Nanobody design against a YlzJ-like protein

The target was the YlzJ-like protein from Paenibacillaceae: MSNMHELKMAVTLEHHVVLTLEDGNSIVGLPKWGHRPEKVQIRTVEGAVWVMLEEIKHVTRIIPMQF

The starting nanobody, numbered sequentially along the chain rather than by an antibody scheme: EVQLQASGGGLVQAGGSLRLSCAASGRTLSNYTVAWFRQAPGKEREFVTAIYVKTETESYTDSVKGRFTISRDNAKNTVYLEMNSLKPEDTAVYYCATAWGWSLDRARSESYYDYWGQGTQVTVSS

Co-folded model of the target and the binder:
Amino acid sequence: MSNMHELKMAVTLEHHVVLTLEDGNSIVGLPKWGHRPEKVQIRTVEGAVWVMLEEIKHVTRIIPMQF
Amino acid sequence: EVQLQASGGGLVQAGGSLRLSCAASGRTLSNYTVAWFRQAPGKEREFVTAIYVKTETESYTDSVKGRFTISRDNAKNTVYLEMNSLKPEDTAVYYCATAWGWSLDRARSESYYDYWGQGTQVTVSS
């Protein structure tokens, strides 16, 4: 699954993501796995958000450029 | 029109646990955001946590992350706040509030919420 693959990569590589949700909302932050297998935690500038994986429509990784 | 009844407060020693309830009547909470706010003596009321009932998307302020858990029971039209590892700084009057829909940014603001319950006192002694 491309969304799950992108999410796993973001957690492993510590990339921030933009999540687009099925309800039209977007969340920006650093994804982390917790002990709730059906959800992902997103650490945002305002606090922690837990999102059901099934509500994620699209995952965009924010990859910093390096020289 | 939504009416909210907050309950479950009390006196507890530091390290203890409490569960608060926010029971709703008038409308089913399925498309509502329900939040808990708290106000300690001499302080402004502050955001604690929120849940979008439809999707179970949960948001927490940093000071309660890992200690508090918000949840829903659709059959009882009720939202719960499970508070664990309580600290004296958690002492406050806790209010539940609700609004139609969900907005991650605005759900942390008091002005987002249209309906408020009466407060329930939580006191944590050392």

Every structure and outcome here was predicted by a model, and none was tested at the bench.

Round 1 made T55F+T57W+E58I in the binder's CDR2. Thr55 rested against target Glu55, and Thr57 grazed the target strand from Val49 to Val51. Glu58 formed salt bridges with target Arg36 and Lys39, lay against Trp50 and shared backbone hydrogen bonding with it. The variant underperformed the starting sequence in silico and could not be placed reliably on the target. Lost charge pairing and added bulk were both plausible causes.

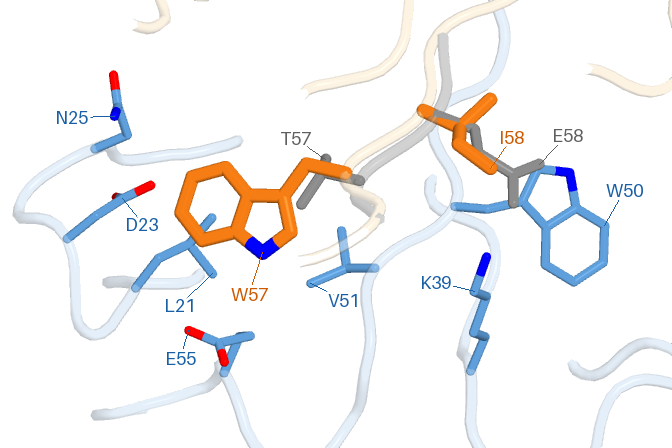
T57W and E58I laid onto the earlier pose near target Lys39, Trp50 and Val51, with old side chains gray, new ones orange and target residues blue. Each close-up shows one of several predicted models, with close polar atoms joined by dashes; the text counts only contacts that most of the models share.

Round 2 tried S59F, at a CDR2 serine that only brushed target Ala48 and Val49. The change was expected to help a great deal, and it became part of the parent sequence. Phe59 lay along the target from Glu46 through Gly47 and Ala48 to Val49, although binder Arg108 lost its hydrogen bond to the Glu46 backbone. The ring probably covered nonpolar surface that serine had been too small to reach.

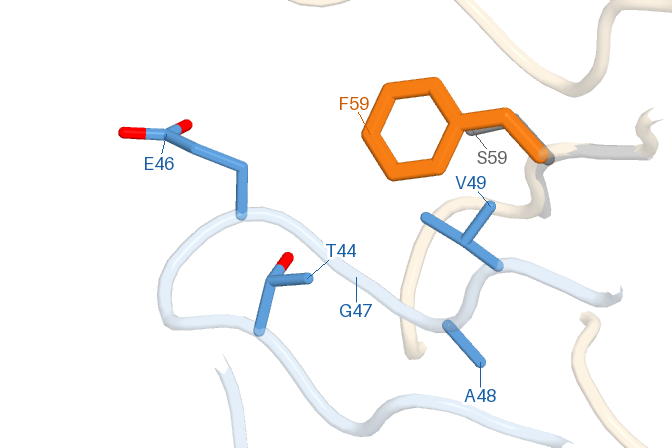
S59F beside target Glu46, Gly47, Ala48 and Val49.

Round 3 made W100Y+W102N in CDR3, where Trp100 had no lasting contact with the target and Trp102 leaned on target Asn25. By the model, this variant was far less likely to bind than the parent sequence. Tyr100 stayed out of contact, while Asn102 hydrogen bonded to target Asp23 and, through its backbone, to Asn25. Binder Leu104 also reached Asn25, but Phe59 came away from target residues 46 to 48. The new polar contacts were evidently not enough in this setting.

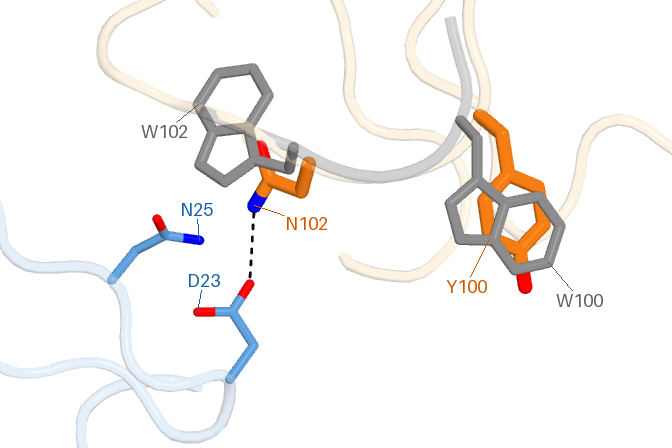
W102N and W100Y with target Asp23 and Asn25.

Round 4 combined E56Q+T57F+F59N in CDR2. The backbone of Glu56 hydrogen bonded to target Lys39, Thr57 skimmed Val49 to Val51, and Phe59 covered Glu46 to Val49. These changes were expected to hurt badly, and no dependable pose emerged. A small amide seemed a poor substitute for the ring at 59, though the other changes could have contributed.

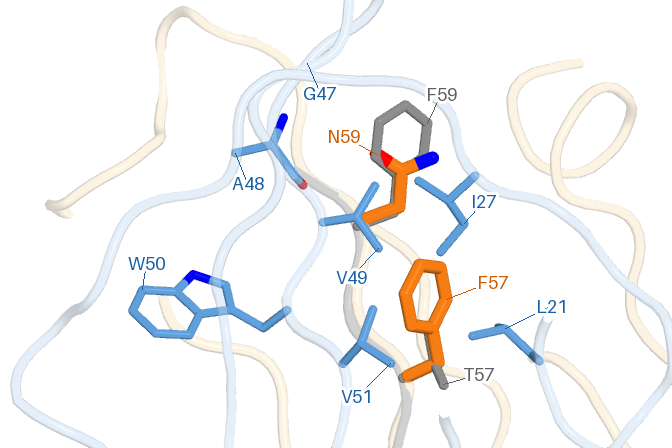
F59N and T57F laid onto the earlier pose near target Gly47 to Val51.

In round 5, F59T alone replaced the ring lying over target Glu46 to Val49. The variant underperformed the parent sequence by a wide margin in silico, and the model could not settle on a binding mode. Threonine presumably could not cover the same surface. Since the starting design had docked with serine here, threonine's branching may also have suited the site poorly.

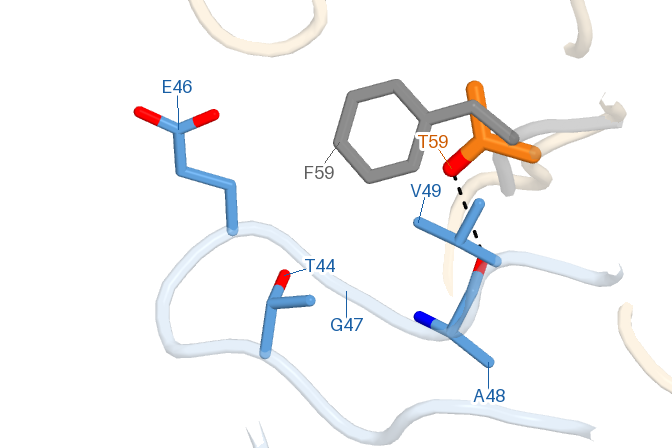
F59T beside target Thr44 and Glu46 to Val49.

Round 6 made T55V+E58V+F59Q. In the parent sequence, Thr55 touched target Glu55, Glu58 paired with Arg36 and Lys39, and Phe59 lay on the stretch ending at Val49. The model rated this variant much less likely to bind and gave it no trustworthy placement. It had lost an acid facing basic residues and a ring facing nonpolar ones, and either loss might have been enough.

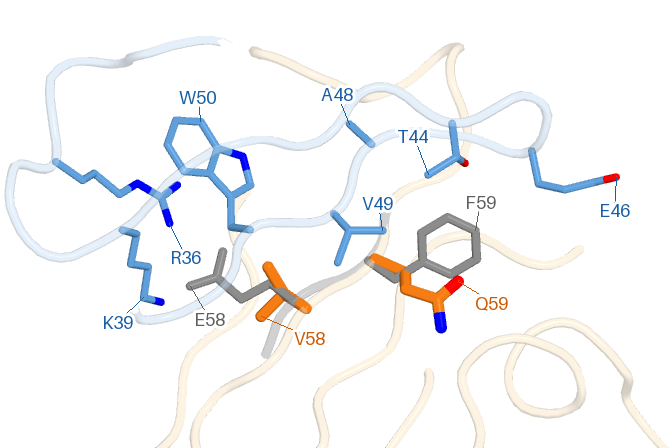
E58V and F59Q laid onto the earlier pose near target Arg36, Lys39, Val49 and Trp50.

Round 7 paired T55V+F59L, altering the binder residues that rested on target Glu55 and on Glu46 to Val49, respectively. The pair was expected to hurt severely, and the pose was again uncertain. Leucine kept position 59 hydrophobic, which hinted that the site preferred a broad, flat ring, although the valine at 55 could not be excluded as a cause.

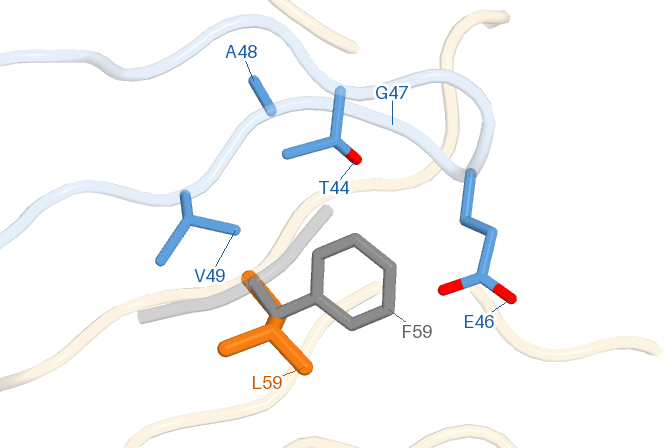
F59L with target Thr44 and Glu46 to Val49.

Round 8 made Y52A+W102Y+R108Y. Tyr52 in CDR2 just reached target Asp23. In CDR3, Trp102 leaned on target Asn25, and Arg108 lay against Glu46 in a salt bridge. The variant underperformed in silico. Ala52 made no stable contact, Tyr102 touched Asp23 and Asn25, and Tyr108 still lay against Glu46 but could not pair with its charge. Binder Phe59 also withdrew from target residues 46 to 48. The missing salt bridge was one reasonable suspect.

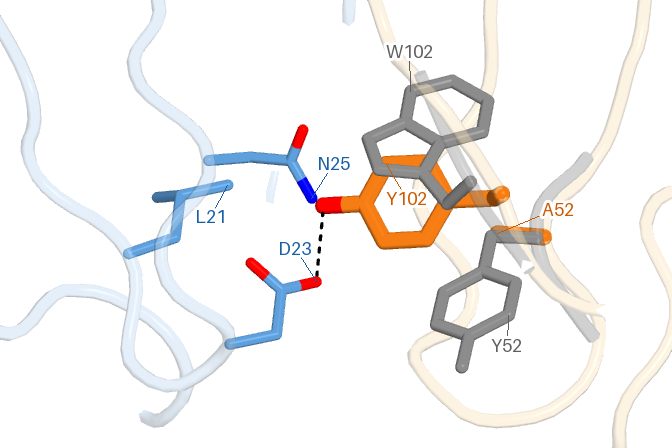
W102Y and Y52A near target Leu21, Asp23 and Asn25.

Round 9 tested T55Y+S103K+R108G. Thr55 sat against target Glu55, Ser103 in CDR3 grazed Asn25, and Arg108 paired with Glu46. By the model, the result was far less likely to bind. Tyr55 reached target Asp23 as well as Glu55, Lys103 still only grazed Asn25, and the backbone of binder Trp102 gained a hydrogen bond to Asn25. However, Gly108 lost contact with the target and Phe59 slipped off Ala48. Removing the arginine probably cost more than the additions returned.

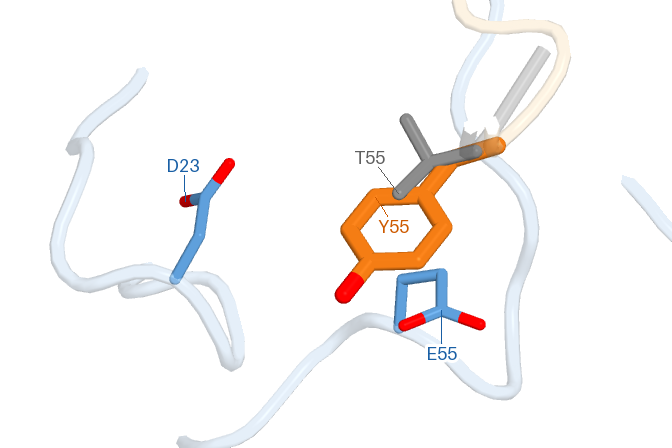
T55Y with target Asp23 and Glu55.

Round 10 made W100Y+W102N+A107V in CDR3. Of the old residues, only Trp102 touched the target consistently, at Asn25. This variant outperformed the parent sequence in silico, and all three changes were carried forward. The Asn102 backbone hydrogen bonded to target Asn25, binder Leu104 settled against that same residue, and Arg108 regained its bond to the Glu46 backbone. Phe59 kept only its contact with Val49.

The sole difference from round 3 was A107V, so the valine turned a large loss into a gain in this background. Contacts did not explain why, because neither Val107 nor Tyr100 engaged the target steadily. Valine may have helped to shape the loop from within.

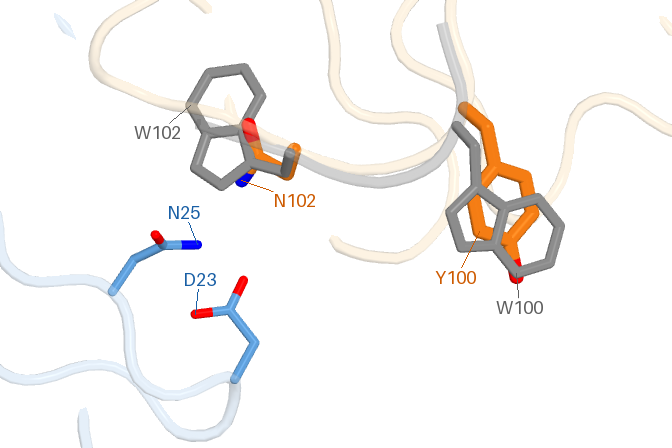
W102N and W100Y near target Asp23 and Asn25.

Round 11 tried T55V+R108N. Thr55 rested on target Glu55, while Arg108 held Glu46 by packing, a salt bridge and a hydrogen bond to its backbone. The changes were expected to hurt, and the parent sequence was retained. Val55 kept the contact with Glu55, but Asn108 hardly reached Glu46. That pointed to the shorter, uncharged side chain at 108 as the likelier cause.

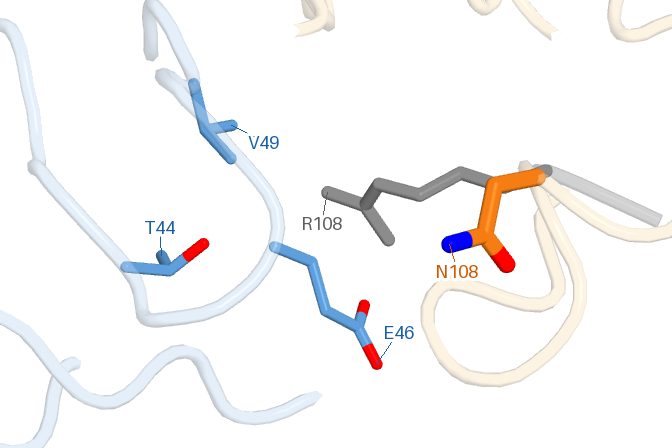
R108N beside target Thr44, Glu46 and Val49.

Round 12 made F59A+L104T+R108K. Phe59 lay on target Val49, Leu104 in CDR3 on Asn25 and Ile27, and Arg108 on Glu46. The variant underperformed heavily in silico. The nanobody adopted a different pose, in which none of the new residues kept a steady contact. Trimming hydrophobic side chains in both loops while altering the basic one probably left too little to hold the original arrangement.

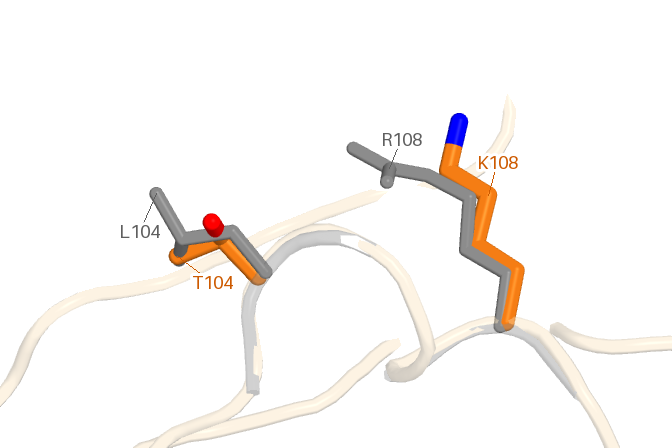
R108K and L104T with the old binder laid onto the new pose, and no target residue close enough to draw.

Round 13 introduced Y52R+S103D. Tyr52 made only glancing contact with target Asp23, and Ser103 now had no persistent partner. The model found this variant more likely to bind, and it became the parent sequence. Arg52 made no stable target contact, and Asp103 only brushed Asn25. Next door, binder Leu104 gained a backbone hydrogen bond to Asn25 and let go of Ile27. The benefit may have come from a small adjustment of CDR3, but it could not be assigned to either change.

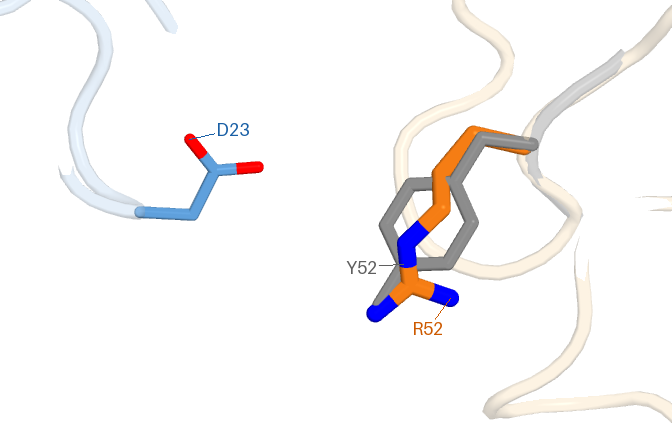
Y52R near target Asp23.

Round 14 tested L104F, at a leucine that lay against target Asn25 and hydrogen bonded to it through the backbone. The variant performed about the same in silico, so leucine stayed. Phe104 preserved those interactions and also reached target Leu21 and Ile27. There was apparently room for a ring, but the extra hydrophobic contact brought no predicted benefit.

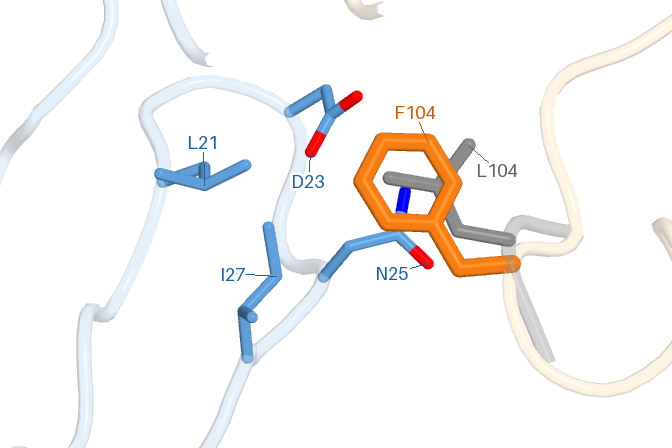
L104F with target Leu21, Asp23, Asn25 and Ile27.

Round 15 made T57S+E58D+N102T. Thr57 skimmed target Val49 to Val51, and Glu58 engaged Arg36, Lys39 and Trp50. Asn102 hydrogen bonded to the backbone of target Asp23 and, through its own backbone, to Asn25. The set was expected to hurt greatly, and it yielded no reliable pose. Aspartate kept the charge at 58 but may have been too short to reach its partners, though the other changes clouded that reading.

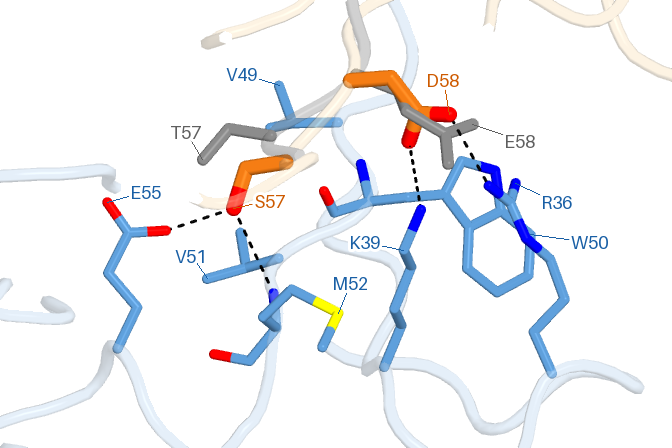
E58D and T57S near target Arg36, Lys39 and Val49 to Met52.

Round 16 combined T55S+F59Y+L104I, at binder residues touching target Glu55, Val49 and Asn25, respectively. Binding was less likely, by the model. Ser55 and Tyr59 kept their partners, and Ile104 lay against Asn25 and Ile27 but lacked the backbone hydrogen bond to Asn25. Branching close to the main chain may have disturbed that bond, although none of these changes was tested separately.

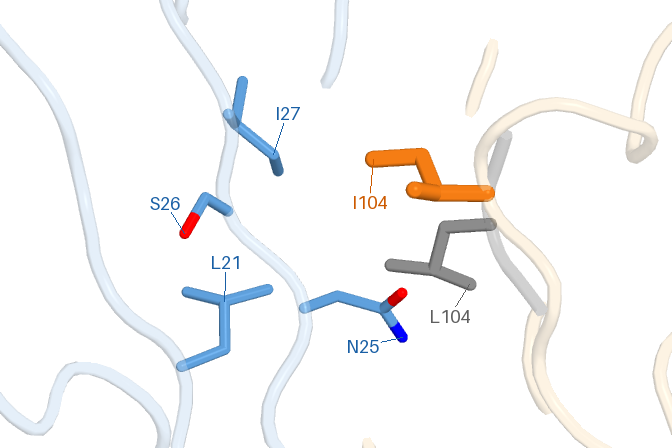
L104I beside target Leu21, Asn25, Ser26 and Ile27.

Round 17 made E58Q alone, at the glutamate that paired with target Arg36 and Lys39 and lay on Trp50. The variant underperformed sharply in silico. Gln58 kept the backbone pairing with Trp50 and hydrogen bonded to Lys39, but the salt bridges and the packing against Trp50 were gone. Binder Glu56 also lost its backbone bond to Lys39. Because glutamine is nearly the same shape as glutamate, this was good evidence that the negative charge mattered.

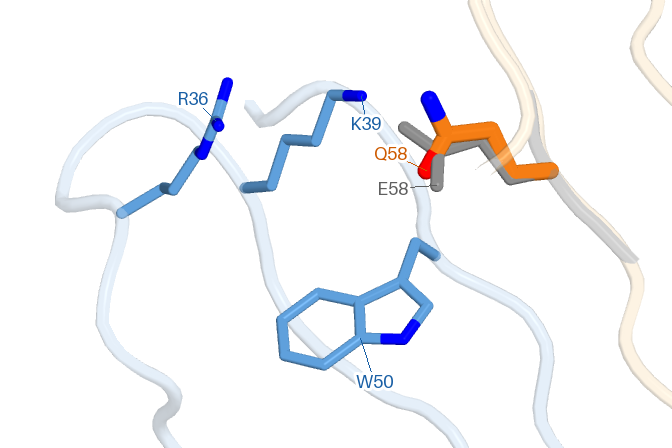
E58Q with target Arg36, Lys39 and Trp50.

Round 18 tried L104P, replacing the leucine whose side chain and backbone both met target Asn25. The change was expected to hurt considerably. Pro104 touched Asn25 and Ile27, and binder Phe59 also reached Ile27, but the backbone hydrogen bond from 104 disappeared. Proline has no amide hydrogen to donate and restricts the loop, either of which could explain the loss. Phenylalanine, which had been tolerated, had kept that bond.

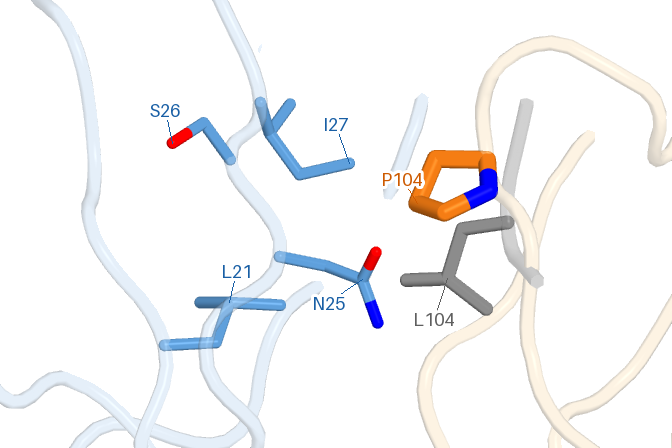
L104P beside target Leu21, Asn25, Ser26 and Ile27.

Round 19 made R108K, at the arginine that lay against target Glu46 and formed a salt bridge with it. The model judged the variant less likely to bind, so arginine stayed. Lys108 kept the packing and the salt bridge and even added a hydrogen bond to the Glu46 backbone, so the contacts did not account for the result. Arginine's broad guanidinium group may simply have fitted better.

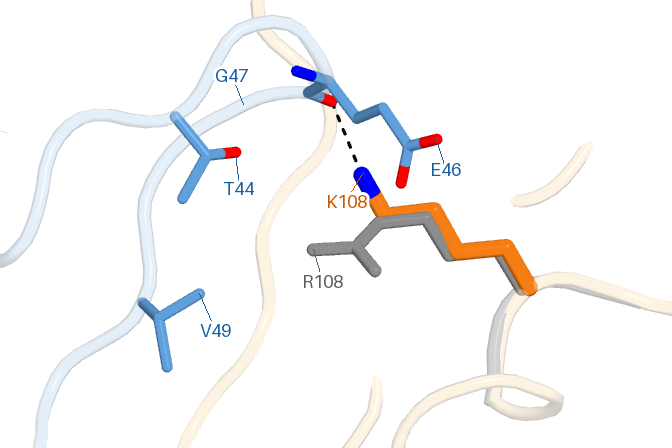
R108K with target Thr44, Glu46, Gly47 and Val49.

The best design was the parent sequence established in round 13, carrying Y52R+S59F+W100Y+W102N+S103D+A107V. It far outperformed the starting nanobody in silico, and its interface was predicted with confidence.

Its sequence was: EVQLQASGGGLVQAGGSLRLSCAASGRTLSNYTVAWFRQAPGKEREFVTAIRVKTETEFYTDSVKGRFTISRDNAKNTVYLEMNSLKPEDTAVYYCATAYGNDLDRVRSESYYDYWGQGTQVTVSS

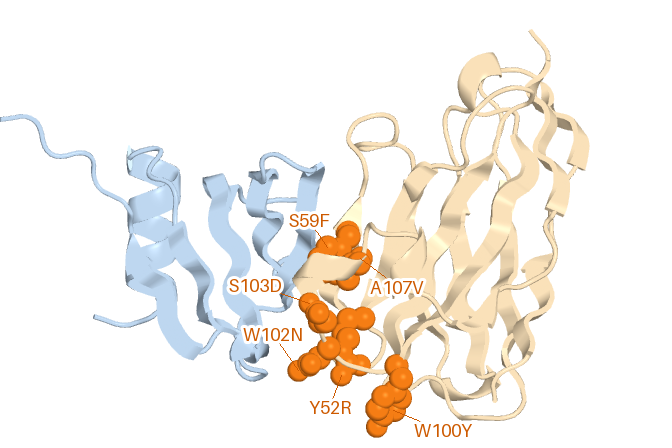
The final complex, with the target pale blue, the binder pale orange and the side chains that differ from the start as orange spheres.

The predictions favored a binder that ran along the target's strand at Ala48 to Trp50, with the backbone of Glu58 paired to Trp50 and that of framework Tyr60 paired to Ala48. Both side chains lay against Trp50. Position 58 was best served by a full-length acid facing target Arg36 and Lys39, and position 59 by phenylalanine over Val49. Binder Thr55 against target Glu55 and the Glu56 backbone bond to Lys39 completed the CDR2 contacts, though neither position was varied alone.

In CDR3, the model favored arginine at 108 against target Glu46, and backbone hydrogen bonds from 102 and 104 to target Asn25. Leucine or phenylalanine suited 104. Asparagine at 102 reached the target's Asp23 backbone, but together with Tyr100 it paid off only when Val107 was present. Arg52 and Asp103 helped as a pair despite scarcely touching the target.

The predictions argued against neutralizing 58, giving up the ring at 59, putting proline at 104 or replacing the arginine at 108, even with lysine. Added contacts alone were a poor guide, and the favored designs kept the charge pairs and backbone hydrogen bonds in place around the aromatic residue at 59.